The target is a ThiS family protein from Hydrocarboniphaga.

Target sequence: MESMNTITIRFWGITARLAGAEQRVLQLSAGARVADAVEHLRLDATLSGELPRCAYAVGDDMVGLDHPLADGDELSVLPPVSGG

Starting antibody Fv, with heavy (HC) and light (LC) chains each numbered sequentially: VH: DVQLQESGPSLVKPSQTLSLTCSVTGDSITSDDWSWIRKFPGNRLEYMGYVNYLGFIFYNPSLKSRISITRDTSKNQYYLDLNSVTTEDTATYYCANTNRGYWGQGTLVTVSA VL: DIVLTQSPATLSVTPGNSVSLSCRASQSISDFLHWYQQKSHESPRLLIKYADELESGIPSRFRGRGRGTRFRLSINSVETEDFGMYFCQQSYDLPYTFGGGTKLEIK

A model of the two together, with the target as the first chain:
Amino acid sequence: MESMNTITIRFWGITARLAGAEQRVLQLSAGARVADAVEHLRLDATLSGELPRCAYAVGDDMVGLDHPLADGDELSVLPPVSGG
Amino acid sequence: DVQLQESGPSLVKPSQTLSLTCSVTGDSITSDDWSWIRKFPGNRLEYMGYVNYLGFIFYNPSLKSRISITRDTSKNQYYLDLNSVTTEDTATYYCANTNRGYWGQGTLVTVSA
Amino acid sequence: DIVLTQSPATLSVTPGNSVSLSCRASQSISDFLHWYQQKSHESPRLLIKYADELESGIPSRFRGRGRGTRFRLSINSVETEDFGMYFCQQSYDLPYTFGGGTKLEIK
Repeated sequence: MESMNTITIRFWGITARLAGAEQRVLQLSAGARVADAVEHLRLDATLSGELPRCAYAVGDDMVGLDHPLADGDELSVLPPVSGG
Repeated sequence: DVQLQESGPSLVKPSQTLSLTCSVTGDSITSDDWSWIRKFPGNRLEYMGYVNYLGFIFYNPSLKSRISITRDTSKNQYYLDLNSVTTEDTATYYCANTNRGYWGQGTLVTVSA
Repeated sequence: DIVLTQSPATLSVTPGNSVSLSCRASQSISDFLHWYQQKSHESPRLLIKYADELESGIPSRFRGRGRGTRFRLSINSVETEDFGMYFCQQSYDLPYTFGGGTKLEIK
């Protein structure tokens, strides 16, 4: 019996338009990290081209790809600033 | 022209909190990302953290929970607090917008008894 | 953390000659590598973004190349104003990291 964590993905800016939603829910194995969530999102062809340029946050704190995810975490997908 | 200026103490005693201010002119701090970076004696650079244009904050895990970065958009300033400093925190501290390559002049902070 | 290893640590050159500086990443960072120059008592100066994009106002004698794990900064016909420290920096994954630097000095 696998232990699963429920992660809410929040999309910001262009990533919300590409996702067609402001949120998605993912089920990930216990011990999953941000990289695992991103790999699931990469399966969506509309997002996959933008994800390499994105940063990620858990709650209000930006995190790297090896950051662990806990049940109920909210992972924000943050596109880069589109300054000139 | 975007300009950044660090201000704060140049000498801090061990175990105290190092507090610095970066004043930004020429652009709103809500339109870009703003960083704190330090250079140790011996020319080693460390990216300490930043606040992004949406207000999300990154802290380098090497600083654990000692670091705090905040901003005040009404003053167009952002801040660094580094708690429980030791002599190993002696460095030149820079505020920076690395997306566009703008850096403050840097301020040397010495941690000494 | 992604480690950037710069070599050589010191590079001595006579003005007018050309040099190449190396930066190696501990994992692929695509082209998310940037080059800075820092002269004594100055703030770092951004030279090149994303491996090969020369910043506005930087002389064309500077050229970057690379992708993945291996990156180089070339300076054709070094001028006396070019002496100083050179750092690479990656923005592929947090925490962002810098290389240890290469000191370019007069021979």

All structures and outcomes here were computed, so every verdict rests on a predicted interface and none on a measured affinity.

We began with HC Y53S, which gave a binder predicted to be far looser than the starting design, our running best. In CDR-H2, the tyrosine had packed against the target's P80 and V81 and hydrogen-bonded to the backbone of P79. With serine, the complex could not be modelled reliably. Serine has a hydroxyl too, but presumably lacked the reach and the broad ring needed to cover that nonpolar stretch.

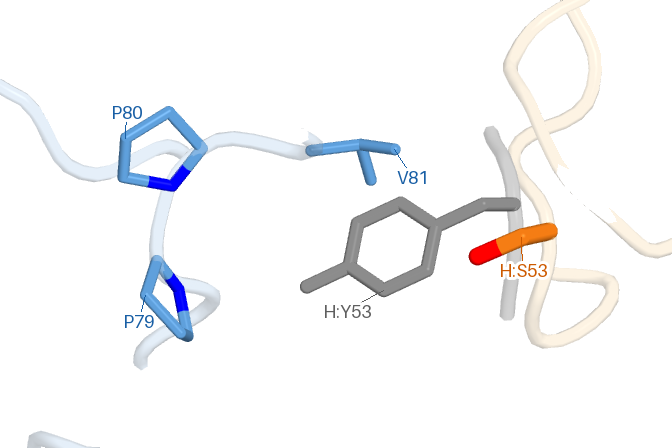
HC Y53S beside the target's P79, P80 and V81, with the old side chain gray, the new one orange and the target's residues blue. Here and below, any dashes link polar atoms that lie close in one sampled model; the discussion ignores those that don't recur across predictions.

For HC Y53G, predicted binding was much weaker than that of the running best. Glycine left no side chain to meet the target's P79, P80 or V81, and again no dependable pose emerged. It may also have made the binder's loop more flexible.

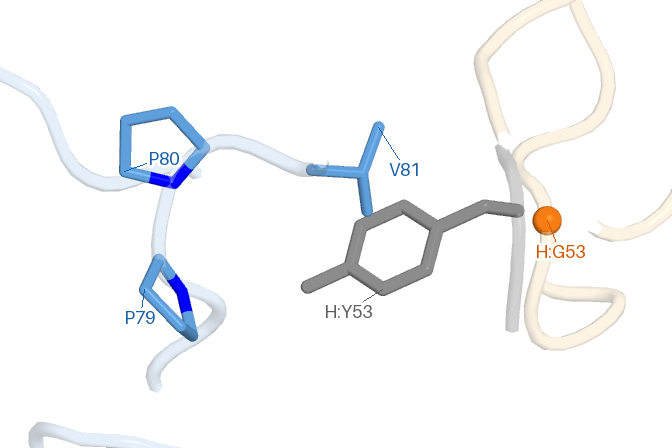
HC Y53G with the target's P79, P80 and V81.

With HC F56T, predicted affinity fell sharply. This CDR-H2 phenylalanine had lain across the target's strand residues W12, A57, S76 and L78 and its loop residues D60 and M62. The threonine variant could not be placed with confidence. A short, branched, partly polar side chain was probably a poor substitute for a flat ring on this largely hydrophobic patch.

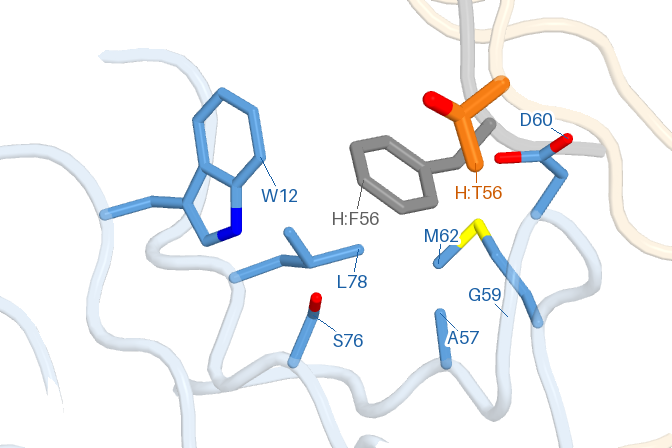
HC F56T, laid onto the earlier design's pose, with the target's W12, A57, G59, D60, M62, S76 and L78.

Next came HC F56G, a binder likely to be far looser than the running best. Nothing remained of the side chain that had spanned the target from W12 to M62, and the pose was again uncertain. Together with threonine, this suggested that the patch needed substantial nonpolar cover.

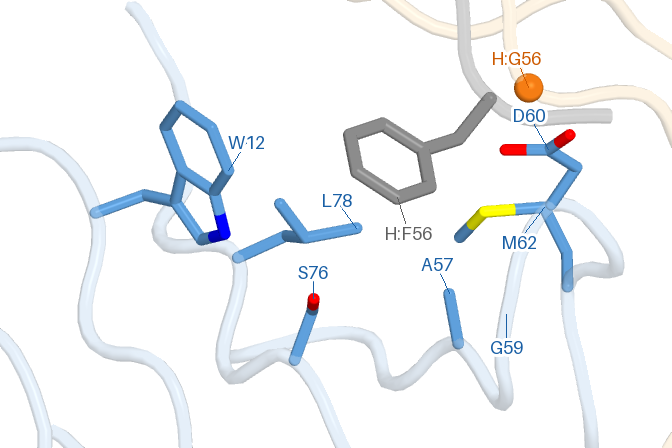
HC F56G with the target's W12, A57, G59, D60, M62, S76 and L78.

When HC Y53K was assessed, its computed binding was much weaker than that of the running best. Lysine offered length and a hydrogen-bond donor, yet produced no trustworthy pose in place of the tyrosine's contacts with the target's P79 to V81. Since serine, glycine and lysine all fared alike, the likeliest common cause was the loss of the aromatic side chain.

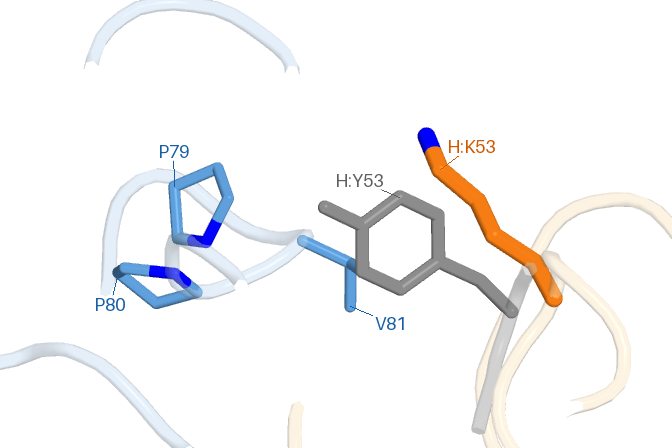
HC Y53K with the target's P79, P80 and V81.

The HC R100N variant's predicted affinity increased, and it became the running best. Neither the arginine nor the asparagine at this CDR-H3 position touched the target consistently, so the contacts did not explain the gain. Replacing a long, charged side chain with a short, neutral one may have altered the loop or the overall electrostatics.

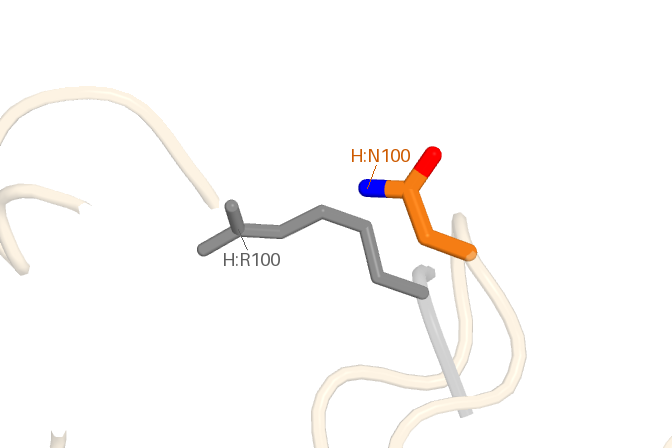
HC R100N, with no target residue close enough to be drawn.

On that background, LC L94F gave a binder expected to be far looser than the running best. In CDR-L3, the leucine had packed on the target's loop residues M62 and V63, whereas phenylalanine left the complex without a credible pose. Both side chains are hydrophobic, so shape was the more likely problem, with a rigid ring failing to fit where a branched chain had.

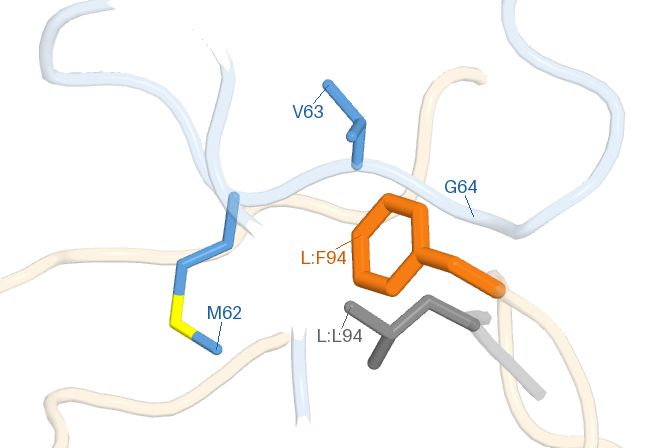
LC L94F with the target's M62, V63 and G64.

For LC Y92F, modelled binding was stronger than that of the running best, and the mutation was carried forward with HC R100N. This CDR-L3 ring only grazed the target's L65, both before and after. Dropping the hydroxyl may have suited a nonpolar neighbour, although no new contact accounted for the improvement.

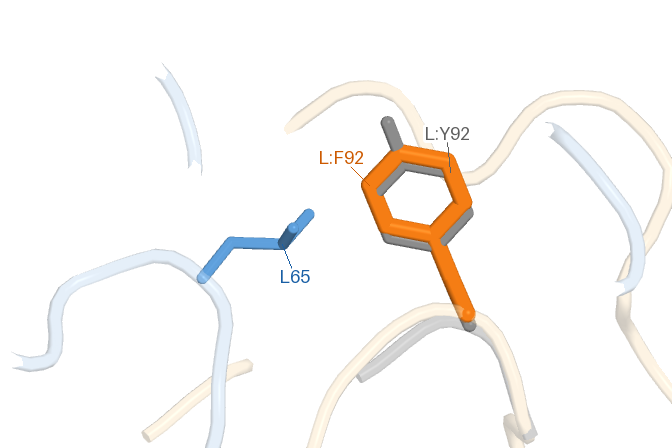
LC Y92F with the target's L65.

With HC F56M, predicted affinity dropped steeply. Methionine still packed on the target's A57, D60 and M62, but not on W12, S76 or L78. Nearby, HC N52 lost the target's M62, and HC Y53 lost both P80 and its hydrogen bond to P79.

There were gains as well: a backbone hydrogen bond from HC I57 to the target's D60, a salt bridge from LC E53 to its R53, and packing of LC F92 on its L65. These evidently did not compensate. As with threonine and glycine, the missing ring seemed to matter, even though this replacement was sizeable and hydrophobic.

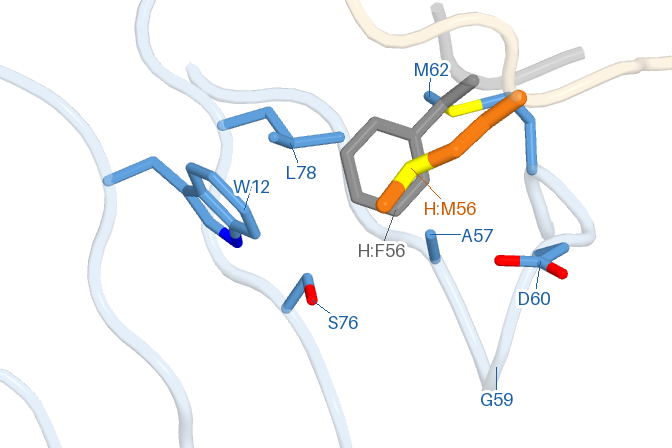
HC F56M with the target's W12, A57, G59, D60, M62, S76 and L78.

Then came HC T98L, which left the binder likely far looser than the running best. Neither residue at this CDR-H3 position had a lasting contact with the target, but the interface shifted. HC N52, Y53 and F56 lost the target's M62, P80 and S76, respectively, while LC F92 gained packing on its L65. The bulkier leucine may have disturbed the antibody's own packing and, through it, the neighbouring loops.

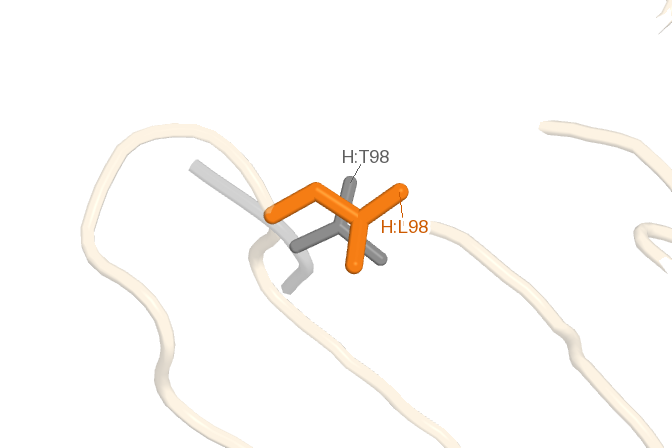
HC T98L, with no target residue near enough to be shown.

In the case of HC Y50F, predicted binding was on par with that of the running best, so the tyrosine stayed. Both rings packed on the target's M62 from this CDR-H2 position. The hydroxyl apparently contributed little to a contact with a nonpolar methionine.

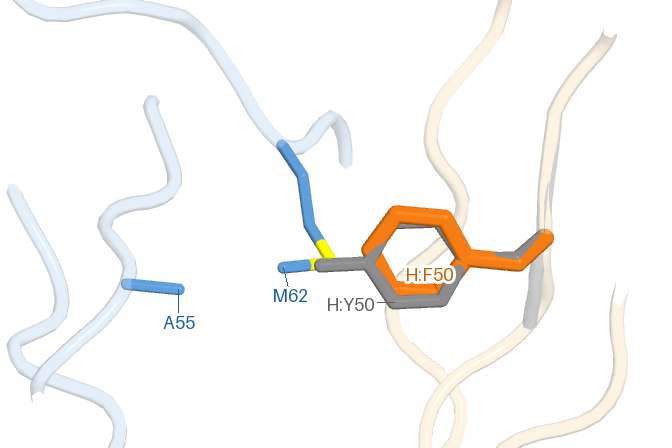
HC Y50F with the target's A55 and M62.

The LC F32L variant's predicted affinity decreased. In CDR-L1, leucine packed on the target's helical residues P52 and R53, as phenylalanine did in the running best. LC D31 and LC E53 gained salt bridges to the target's R53, and HC I57 gained the backbone hydrogen bond to its D60. Meanwhile, HC N52 lost the target's M62, and HC Y53 lost P79 and P80. With contacts traded in both directions, the cause of the decline was unclear.

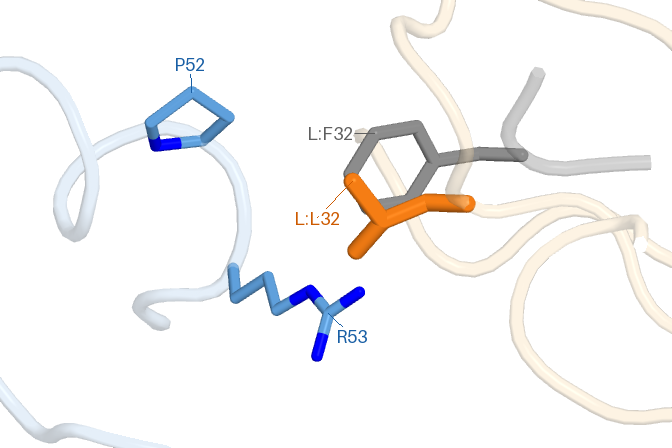
LC F32L with the target's P52 and R53.

HC Y50Q gave a binder likely to be about as tight as the running best, and it was not kept. Glutamine only brushed the target's M62, where tyrosine had packed against it, while HC L54 picked up a contact with the target's L78. Taken with the phenylalanine result, this suggested a tolerant position, perhaps because several other binder residues also surrounded that methionine.

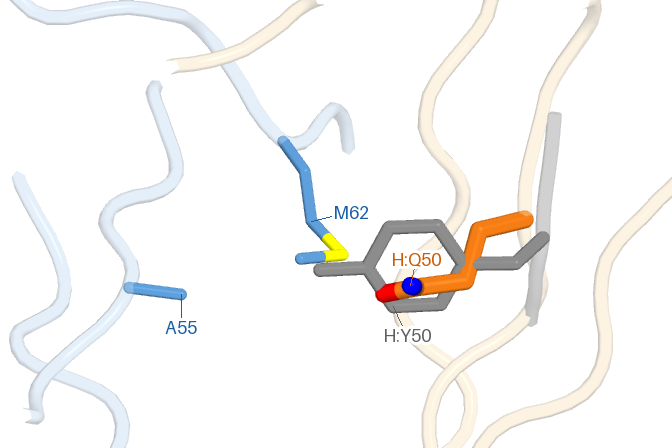
HC Y50Q with the target's A55 and M62.

For LC F32A, computed binding was stronger than that of the running best, and it joined HC R100N and LC Y92F. Alanine gave up the ring's packing on the target's P52 and R53, retaining just a glancing touch of P52. Its neighbours made contact instead, with LC S30 packing on that proline and LC D31 forming a salt bridge to that arginine. HC I57 gained the backbone hydrogen bond to the target's D60, while HC N52 lost M62 and HC Y53 lost P79 and P80.

Most of those shifts had also appeared with leucine, so they could not by themselves explain the gain. What differed was the much smaller side chain and the LC S30 contact. Alanine may have let CDR-L1 settle against the target's helix in a way that neither larger residue allowed.

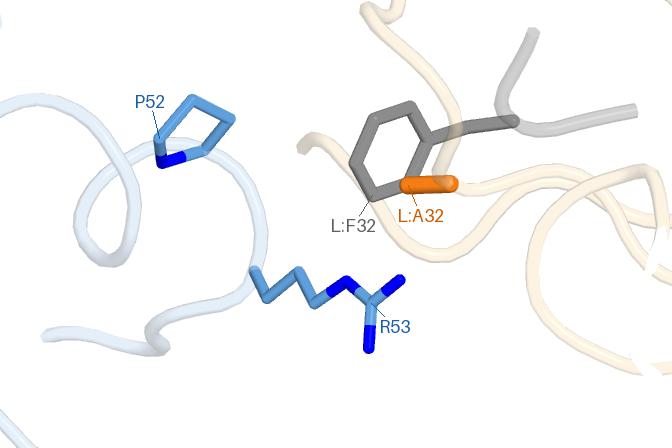
LC F32A with the target's P52 and R53.

With HC I57V, predicted affinity was maintained, and the running best kept its isoleucine. Both residues made backbone-to-backbone hydrogen bonds from CDR-H2 to the target's D60 and M62. Because those bonds involved the main chain, shortening the side chain by one carbon would be expected to matter little.

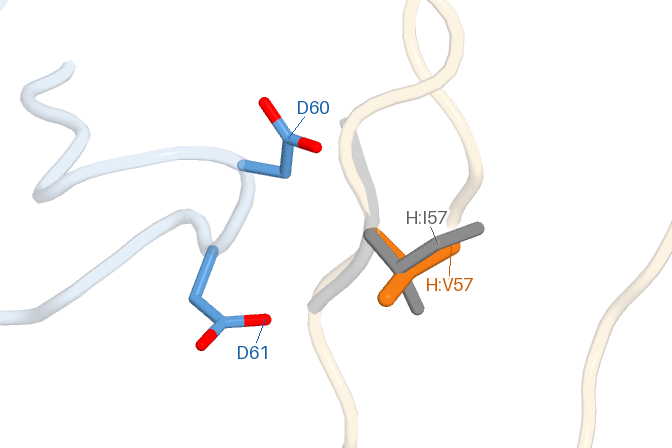
HC I57V with the target's D60 and D61.

LC L94W produced a binder predicted to be far looser than the running best. Leucine's packing on the target's M62 and V63 gave way to a faint touch of V63 and G64. HC Y50 lost the target's M62, and both HC F56 and HC I57 lost its D60.

HC Y53 regained its hydrogen bond to the target's P79, and HC F56 recovered W12 and L78, but that was not enough. Like phenylalanine, tryptophan was probably too bulky to sit against this loop.

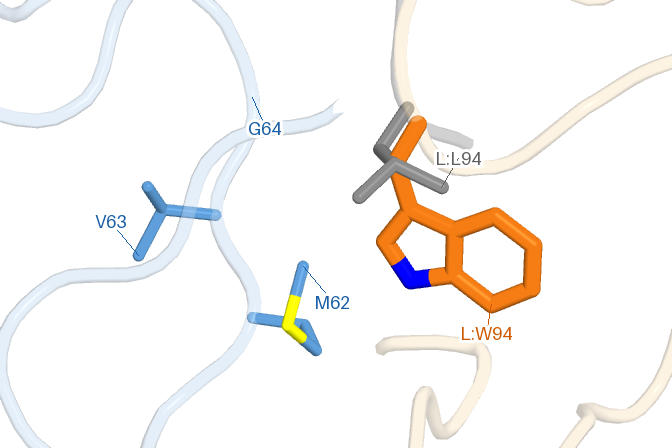
LC L94W with the target's M62, V63 and G64.

When LC D31Y was assessed, its predicted binding matched that of the running best, so it was not adopted. The aspartate's salt bridge to the target's R53 was replaced by packing on P52 and R53, plus hydrogen bonds to R53 and the backbone of G49. LC F92, however, lost its contact with the target's P52. The added contacts seem only to have balanced what was given up.

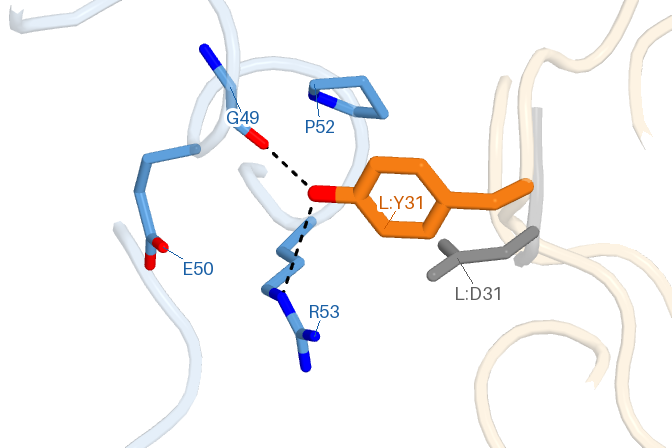
LC D31Y with the target's G49, E50, P52 and R53.

The best design overall therefore carried HC R100N, LC Y92F and LC F32A. It had a confidently modelled interface and was predicted to bind far better than the starting design.

Its sequence: VH: DVQLQESGPSLVKPSQTLSLTCSVTGDSITSDDWSWIRKFPGNRLEYMGYVNYLGFIFYNPSLKSRISITRDTSKNQYYLDLNSVTTEDTATYYCANTNNGYWGQGTLVTVSA VL: DIVLTQSPATLSVTPGNSVSLSCRASQSISDALHWYQQKSHESPRLLIKYADELESGIPSRFRGRGRGTRFRLSINSVETEDFGMYFCQQSFDLPYTFGGGTKLEIK

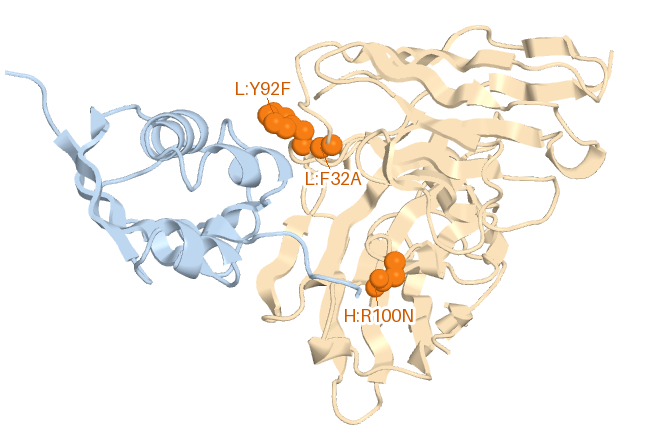
The whole final complex, with the target pale blue, the binder pale orange and the side chains that differ from the start shown as orange spheres.

So what did this target want? The predictions favored a hydrophobic hold on the loop around its M62, with phenylalanine at HC 56 covering the target's A57, D60 and M62, and leucine at LC 94 against its M62 and V63. They also favored tyrosine at HC 53, beside the target's V81. HC L54 on the target's W12, HC F58 on its M62 and LC D93 on its L65 added contacts, but were never varied. HC 57 bonded through its backbone and accepted either isoleucine or valine, while HC 50 tolerated tyrosine, phenylalanine or glutamine.

At the target's P52 and R53, the predictions favored a small residue at LC 32, with acidic partners for the arginine at LC 31 and LC 53, although tyrosine served about as well at LC 31. Phenylalanine at LC 92 and asparagine at HC 100 were preferred for less obvious reasons.

The changes to avoid, by these predictions, were removing the ring at HC 53 or HC 56, introducing one at LC 94, and placing leucine at HC 98 or LC 32.